Minibinder variants against a Nocardia DUF4254 protein

A loop tryptophan is the landmark of this site on a DUF4254 domain-containing protein from an unclassified Nocardia. Around it lie helical leucines, a pair of strand residues, arginine and methionine, and the two ends of the target chain. The binder is a 92-residue helical miniprotein.

Target sequence: MISLYEYFAATDDATAAAAIQCAAASLGLPAIGMVTSINPALHMAKLESLLRRVDYDRVLDDPRWCAPLISITPGNGPRVVTITESLRDCLAVADSSSLAEAVTLWTHTRWQDAGKFAGREARLADFLDELAGLAREAASSTQQLYCWMSM

Starting binder: SRNFTKSEKKKILSHYKKVKDKDLRKTLIKILKKSKNAKELLDQLYEVLFTINKNIDKAAIKVKKNPTEKNKKEKKRVLKQMATVLEYIEML

Here is the predicted structure of the unmutated complex.
Amino acid sequence: MISLYEYFAATDDATAAAAIQCAAASLGLPAIGMVTSINPALHMAKLESLLRRVDYDRVLDDPRWCAPLISITPGNGPRVVTITESLRDCLAVADSSSLAEAVTLWTHTRWQDAGKFAGREARLADFLDELAGLAREAASSTQQLYCWMSM
Amino acid sequence: SRNFTKSEKKKILSHYKKVKDKDLRKTLIKILKKSKNAKELLDQLYEVLFTINKNIDKAAIKVKKNPTEKNKKEKKRVLKQMATVLEYIEML
């Protein structure tokens, strides 16, 4: 019972909704390999707040913040949520120093136990590099970003 | 799965007490007090998440059908609940 997340790009919500029942990569959509512990509600909002220098709570007012697409089995099946256009756009132009700052923010807000930091910063840095690449591709191809969630 | 120490429970409790959503805060404190170890707490957090996900679906339907500010605020509220519970699942 582990939450899994797949971040991917699609031209529109209808296309992205096909990923609810079938992995985005198997549909041929640009996707990052599945991750644990990087959820689209909290972590994407914190990332956007950092990159855009806006209050976290204002990010949550965006109608695309973690907005669920059609769910065939509500409450007990996988879902796809949207990612804001403003996050896609700021990721597409983010530099390495901004992404490194985001890794630091994520590790400090999640950990009070120094022994749990080993290896996680590198994994988060790799994920952010992949996410920025996905965002660049999406922005250049007029695509939106989404996240598939196992629960 | 080994049982929580008193120190571990106190640390987790301090996080749950900071939750601004009154109903979620009460639920989180209740399940923490009932749980002997991380596995039991995690199982309870997933049950809470399951309920929250059902409420998210209901709130999304209400906004689609009737996009009032009240319904939009409720959708935001339950999505924030999901974000909080996911964070605490990840901390374990």

All structures and binding effects here are computed, and however plausible they look, none has been measured. At the start, the binder's third helix meets the target's N-terminus, Gly75, Asn76 and Arg79. Its fourth helix runs from the target's Leu60 and Trp65 past Leu42 to Asn39 and Arg110. Each mutant is made from the running best and compared with it.

Mutant 1. H15R + E90D leaves predicted binding about the same. Binder position 15, in the first helix, has no steady target contact with either side chain. In the fourth helix, Glu90 packs on the target's Ser37, hydrogen-bonds to Asn39 and forms a salt bridge with Arg110, whereas the shorter Asp90 only grazes Thr36 and Ser37. Those particular bonds therefore seem dispensable, at least while an acid remains. The starting design stays the running best.

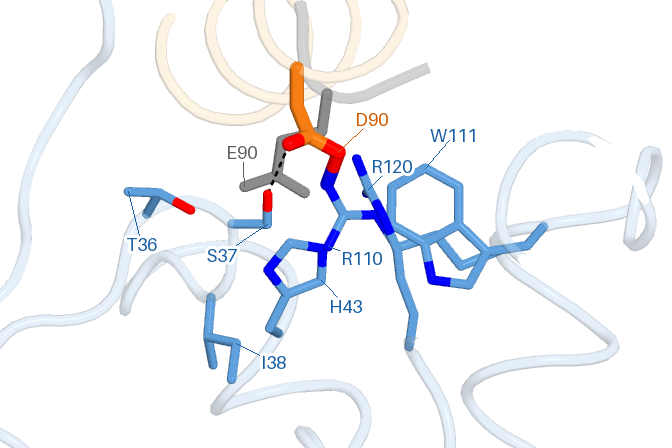
E90D near the target's Thr36, Ser37 and Arg110, with the old side chain gray, the new one orange and target residues blue. The close-ups each come from a single predicted structure, whose polar contacts are dashed; the text follows the consensus of the predictions, so the two can differ.

Mutant 2. L86M + E90A gives a predicted loss. The binder's Leu86 rests on the target's Asn39, while Met86 lies against Tyr5 instead. Ala90 has neither the reach nor the polar group of glutamate and holds no steady contact. Both changes take a partner away from Asn39, which may explain the cost. Neither is kept.

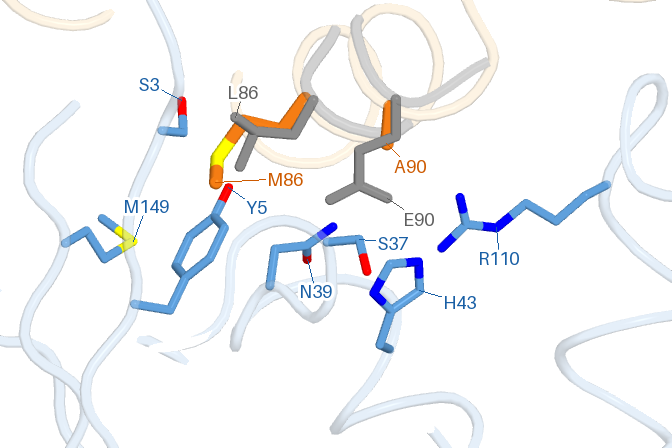
L86M + E90A with the target's Tyr5, Ser37, Asn39 and Arg110.

Mutant 3. F50L + E87L brings a predicted gain. In the binder's third helix, Phe50 covers the target's Gly75 and Asn76, and Leu50 retains only Asn76. Position 87 packs on the target's Leu42 before and after. Removing a carboxylate from beside that nonpolar side chain is a plausible benefit, though the two changes cannot be separated. Both enter the running best.

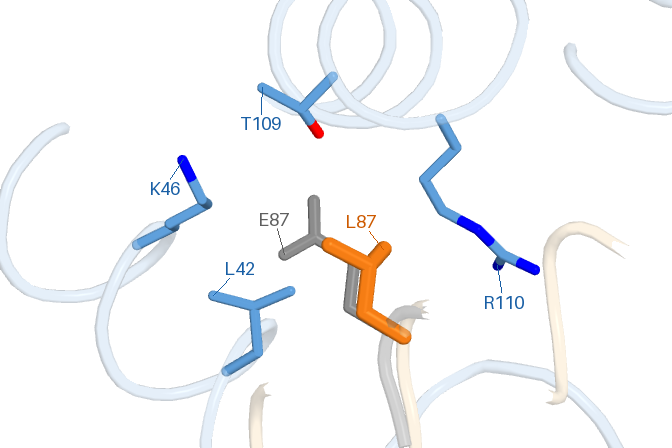
E87L beside the target's Leu42, Lys46, Thr109 and Arg110.

Mutant 4. With N53A + A83E, the predicted loss is large. No reliable binding pose emerges, so only the old contacts offer clues. The binder's Asn53 hydrogen-bonds to the target's Arg79 through its backbone, which alanine could in principle also do. Its Ala83 sits against the target's Leu42, where glutamate would probably crowd a nonpolar surface and bury a charge. The pair is dropped.

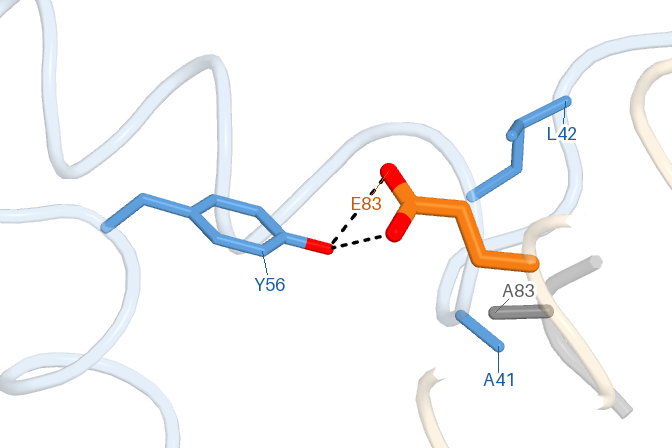
A83E with the target's Ala41, Leu42 and Tyr56.

Mutant 5. L87G + E90L also produces a large predicted loss, and the binder cannot be placed with confidence. Glycine removes the side chain that lies on the target's Leu42. Leucine at binder position 90 cannot replace the glutamate's hydrogen bonds to the target's Tyr5 and Asn39 or its salt bridge with Arg110. Either change could be responsible on this evidence, and the running best stands.

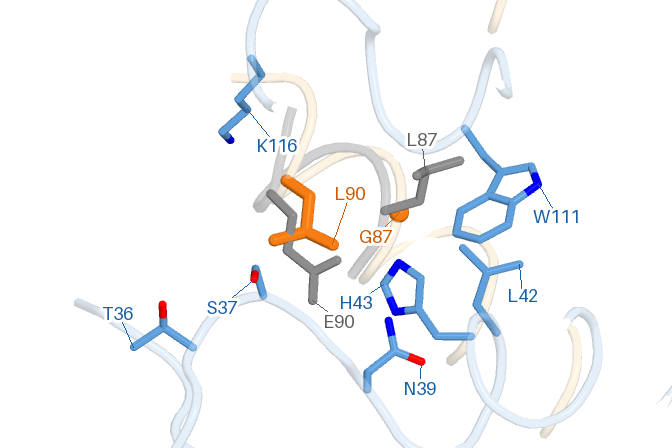
L87G + E90L with the target's Ser37, Asn39, Leu42 and His43.

Mutant 6. Y46W + L49Q makes no clear difference to predicted binding. In the third helix, the binder's Tyr46 packs on the target's Met1 and hydrogen-bonds to Met1 and Ser3. Trp46 keeps the bond to the Met1 backbone and spreads over Met1, Ser3 and Met151. Gln49 also settles on Met151, which Leu49 only brushes. Extra packing may offset the lost bonds to Ser3, and the changes are not carried forward.

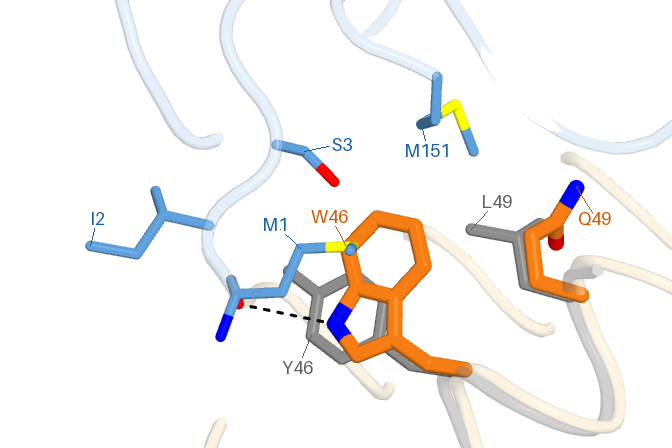
Y46W + L49Q among the target's Met1, Ile2, Ser3 and Met151.

Mutant 7. For L50M + L79M, the result is a large predicted loss. The binder's Leu50 packs on the target's Asn76, but Met50 hardly reaches it. Met79 keeps the leucine's contact with the target's Trp65 and adds Cys66. Nearby, the binder's Met82 leaves the target's Met149, and its Lys76 loses a salt bridge to the target's Asp57. The longer side chain may unsettle the fourth helix, and both leucines stay.

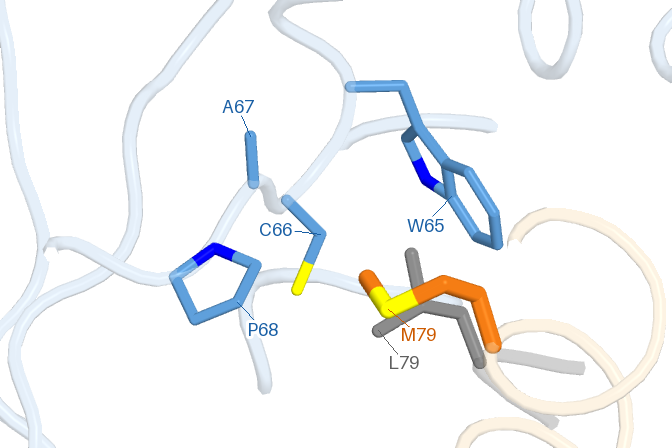
L79M against the target's Trp65, Cys66, Ala67 and Pro68.

Mutant 8. Y46H + L86I leads to a large predicted loss. The binder's His46 still lies on the target's Met1 but makes none of the tyrosine's hydrogen bonds. Ile86, branched closer to the backbone than leucine, only skims the target's Asn39 and Met149. The binder's Lys76, Met82 and Glu90 lose contacts too, suggesting a looser fit along the fourth helix. Neither change is retained.

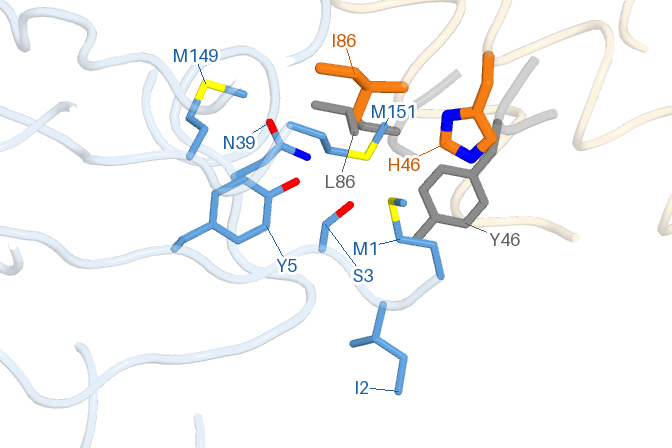
Y46H + L86I with the target's Met1, Ser3, Asn39 and Met149.

Mutant 9. L79F + M91V comes out as a large predicted loss. The binder's Phe79 extends the leucine's contact with the target's Trp65 to Cys66 and Pro68. Near the binder's C-terminus, Met91 scarcely meets the target's Arg110, while Val91 packs on Ala114 and makes a backbone hydrogen bond to Lys116. These added contacts do not explain the result. As with Met79, the shape at position 79 may fit less well than leucine, and the running best is unchanged.

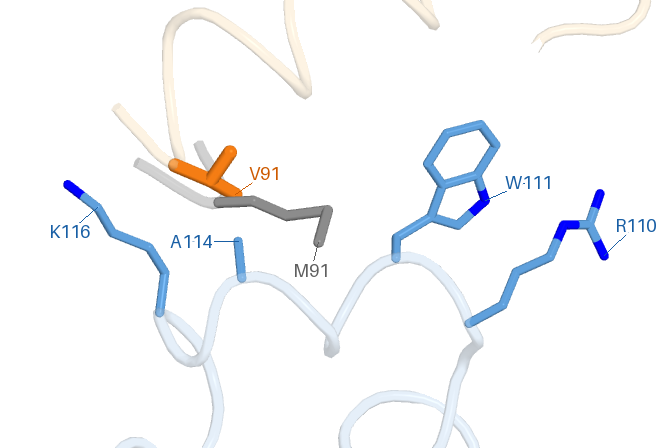
M91V near the target's Arg110, Trp111, Ala114 and Lys116.

Mutant 10. L87G + L92F yields a predicted gain. Gly87 gives up most of the packing on the target's Leu42. The binder's last residue, without a steady partner as leucine, makes a backbone hydrogen bond to the target's Lys116 as phenylalanine. The binder's Leu79, Lys80 and Glu90 gain packing on the target's Pro68, Trp65 and Asn39 respectively, although Tyr46, Leu50 and Lys76 each lose a contact. The fourth helix may be seating more closely. Glycine is evidently tolerated here, which casts suspicion on E90L in mutant 5. This becomes the running best.

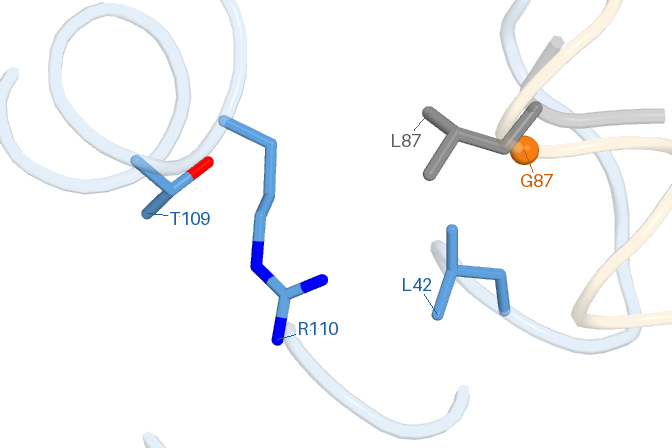
L87G beside the target's Leu42, Thr109 and Arg110.

Mutant 11. K54R + A60E registers a predicted loss. Both positions are in the binder's third helix. Lys54 packs on the target's Asn76, whereas Arg54 makes only glancing contact, and position 60 stays at the fringe of the target's Pro68 and Ile70. The binder's Leu50 regains Asn76, but Asn53 stops packing on the target's Arg79. A charge beside nonpolar residues may contribute to the loss, and the pair is set aside.

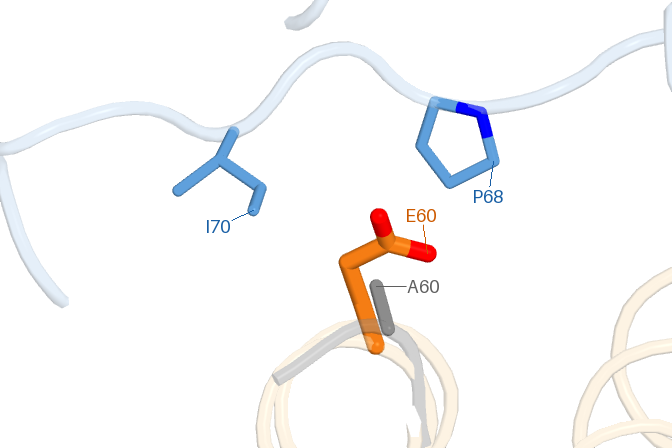
A60E near the target's Pro68 and Ile70.

Mutant 12. D57W + K76E causes a large predicted loss, with no dependable pose. The binder's Asp57 forms a salt bridge with the target's Arg79, which tryptophan cannot do. Its Lys76 packs on the target's Leu60 and pairs with Asp61, where glutamate would face a like charge. Disrupting both ion pairs is a likely cause, though their shares are unknown. Neither change survives.

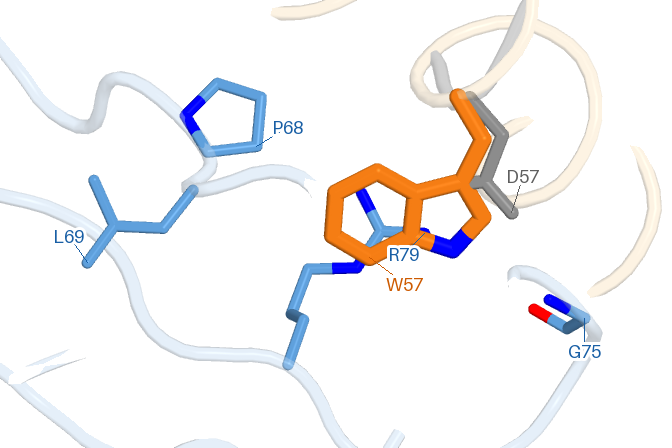
D57W, laid onto the earlier design's pose, with the target's Pro68, Leu69, Gly75 and Arg79.

Mutant 13. Y46V + L86N shows a large predicted loss. The binder's Val46 still touches the target's Met1 but lacks the tyrosine's hydrogen bond and its reach to Met151. Asn86 trades the leucine's packing on the target's Asn39 for faint contact with Ser3, Tyr5 and Asn39. The binder shifts, and Asn53 loses its backbone bond to the target's Arg79. As in mutant 8, both positions change together, so neither can be singled out. The running best holds.

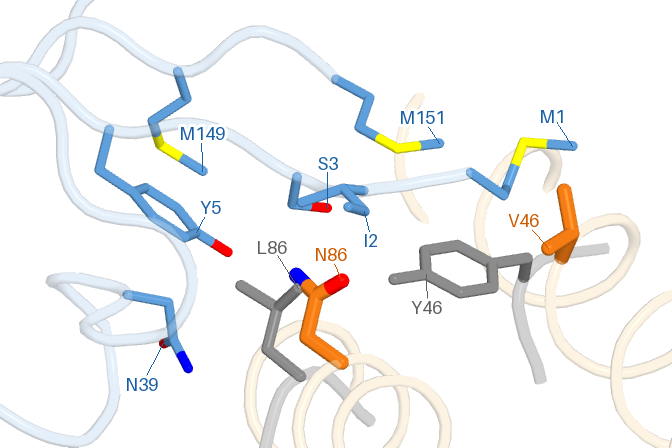
Y46V + L86N with the target's Met1, Ser3, Tyr5, Asn39 and Met151.

Mutant 14. From D57E + A83V comes a large predicted loss. The binder's Glu57 keeps the charge but loses the salt bridge to the target's Arg79, only grazing Ser71 and Ile72. Val83 packs on the target's Trp65 in place of the alanine's partners, Ala41 and Leu42. The pose moves, and new salt bridges from the binder's Lys76 and Lys80 to the target's Asp57 do not compensate. One or both positions probably have little room for a larger side chain, and both revert.

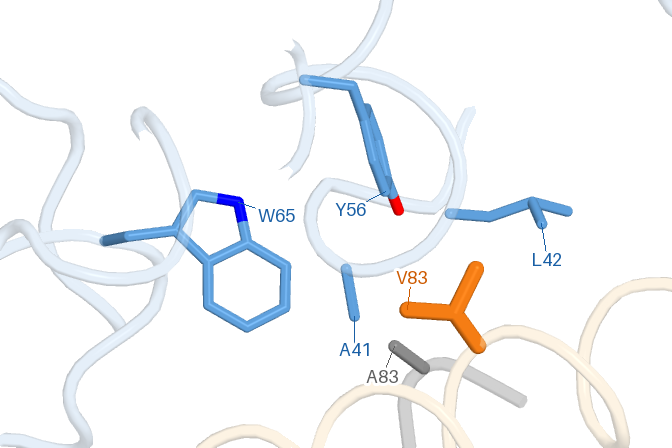
A83V among the target's Ala41, Leu42, Tyr56 and Trp65.

Mutant 15. K11E + K75L delivers a predicted gain. Binder position 11, in the first helix, has no steady target contact either way. Lys75 has none either, but Leu75 packs on the target's Pro68, a natural partner for a nonpolar side chain. The binder's Lys76 exchanges its salt bridge with the target's Asp61 for hydrogen bonds to the Leu60 and Asp62 backbone and packing on Trp65. Leu75 is the more direct explanation, though a charge effect from Glu11 remains possible. Both join the running best.

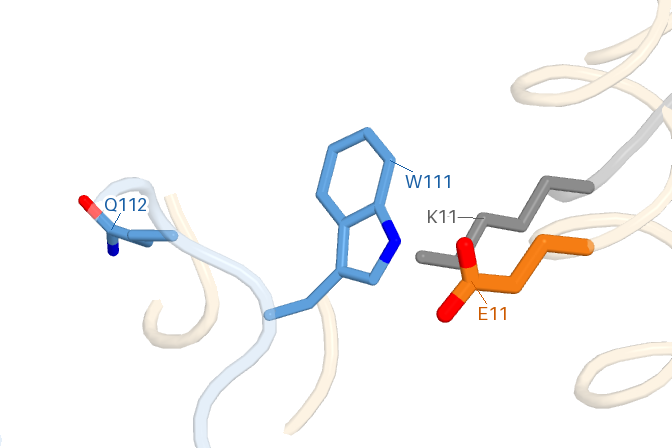
K11E with the target's Trp111 and Gln112.

Mutant 16. K54Y + M82L results in a large predicted loss. The binder's Lys54 is by now only just touching the target's Asn76, and Tyr54 packs on Pro74 and Gly75. Leu82 meets the target's Ala41 but abandons Met149, the partner of Met82. The binder's Tyr46 also loses packing on the target's Met151, and Glu90 on Tyr5. The new loop contacts may pull the binder from its seat, or leucine may lack the necessary reach. Neither is adopted.

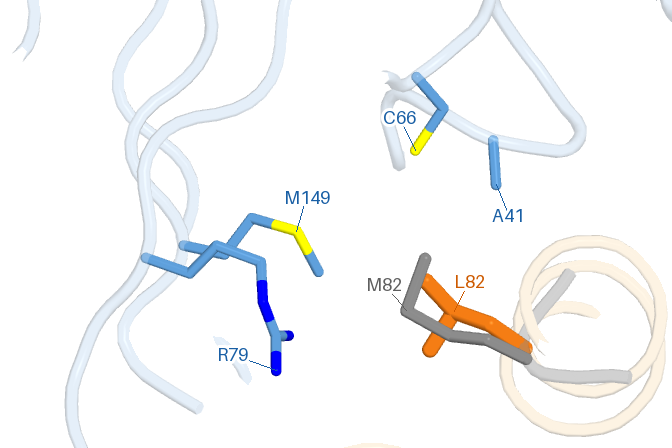
M82L with the target's Ala41, Cys66, Arg79 and Met149.

The best design overall is mutant 15, carrying K11E + F50L + K75L + E87G + L92F. It shows a large predicted gain over the start and a confidently modelled interface.

Final binder: SRNFTKSEKKEILSHYKKVKDKDLRKTLIKILKKSKNAKELLDQLYEVLLTINKNIDKAAIKVKKNPTEKNKKELKRVLKQMATVLGYIEMF

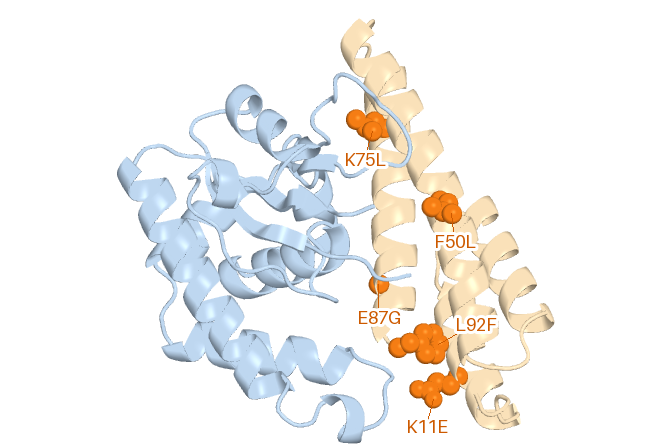
The whole final complex, with the target pale blue, the binder pale orange and side chains that differ from the start as orange spheres.

The predictions favor a closely fitted, mostly nonpolar fourth helix, though paired changes make each single preference an inference. The binder's Leu75 and Leu79 cover the target's Pro68 and Trp65, Met82 reaches Met149, a small Ala83 fits against Ala41, Leu42 and Trp65, and Leu86 rests on Asn39. Binder position 87 does well uncharged, as leucine or glycine. At the tail, the binder's Met91 and Phe92 pack on the target's Trp111, with backbone bonds to Gln112 and, from Phe92, Lys116.

The favored polar anchors on the binder are Asp57 and Asn53 at the target's Arg79, Lys76 at the Leu60 and Asp62 backbone, and an acid at position 90, where glutamate bonds to Tyr5 and Asn39. Binder position 46 suits a large aromatic that can hydrogen-bond to the target's Met1 backbone. The predictions argue against enlarging binder residues 57 or 83, shrinking 46, making 90 nonpolar, reversing the charge at 76, or replacing Leu79, Met82 or Leu86, even when the substitute finds new contacts.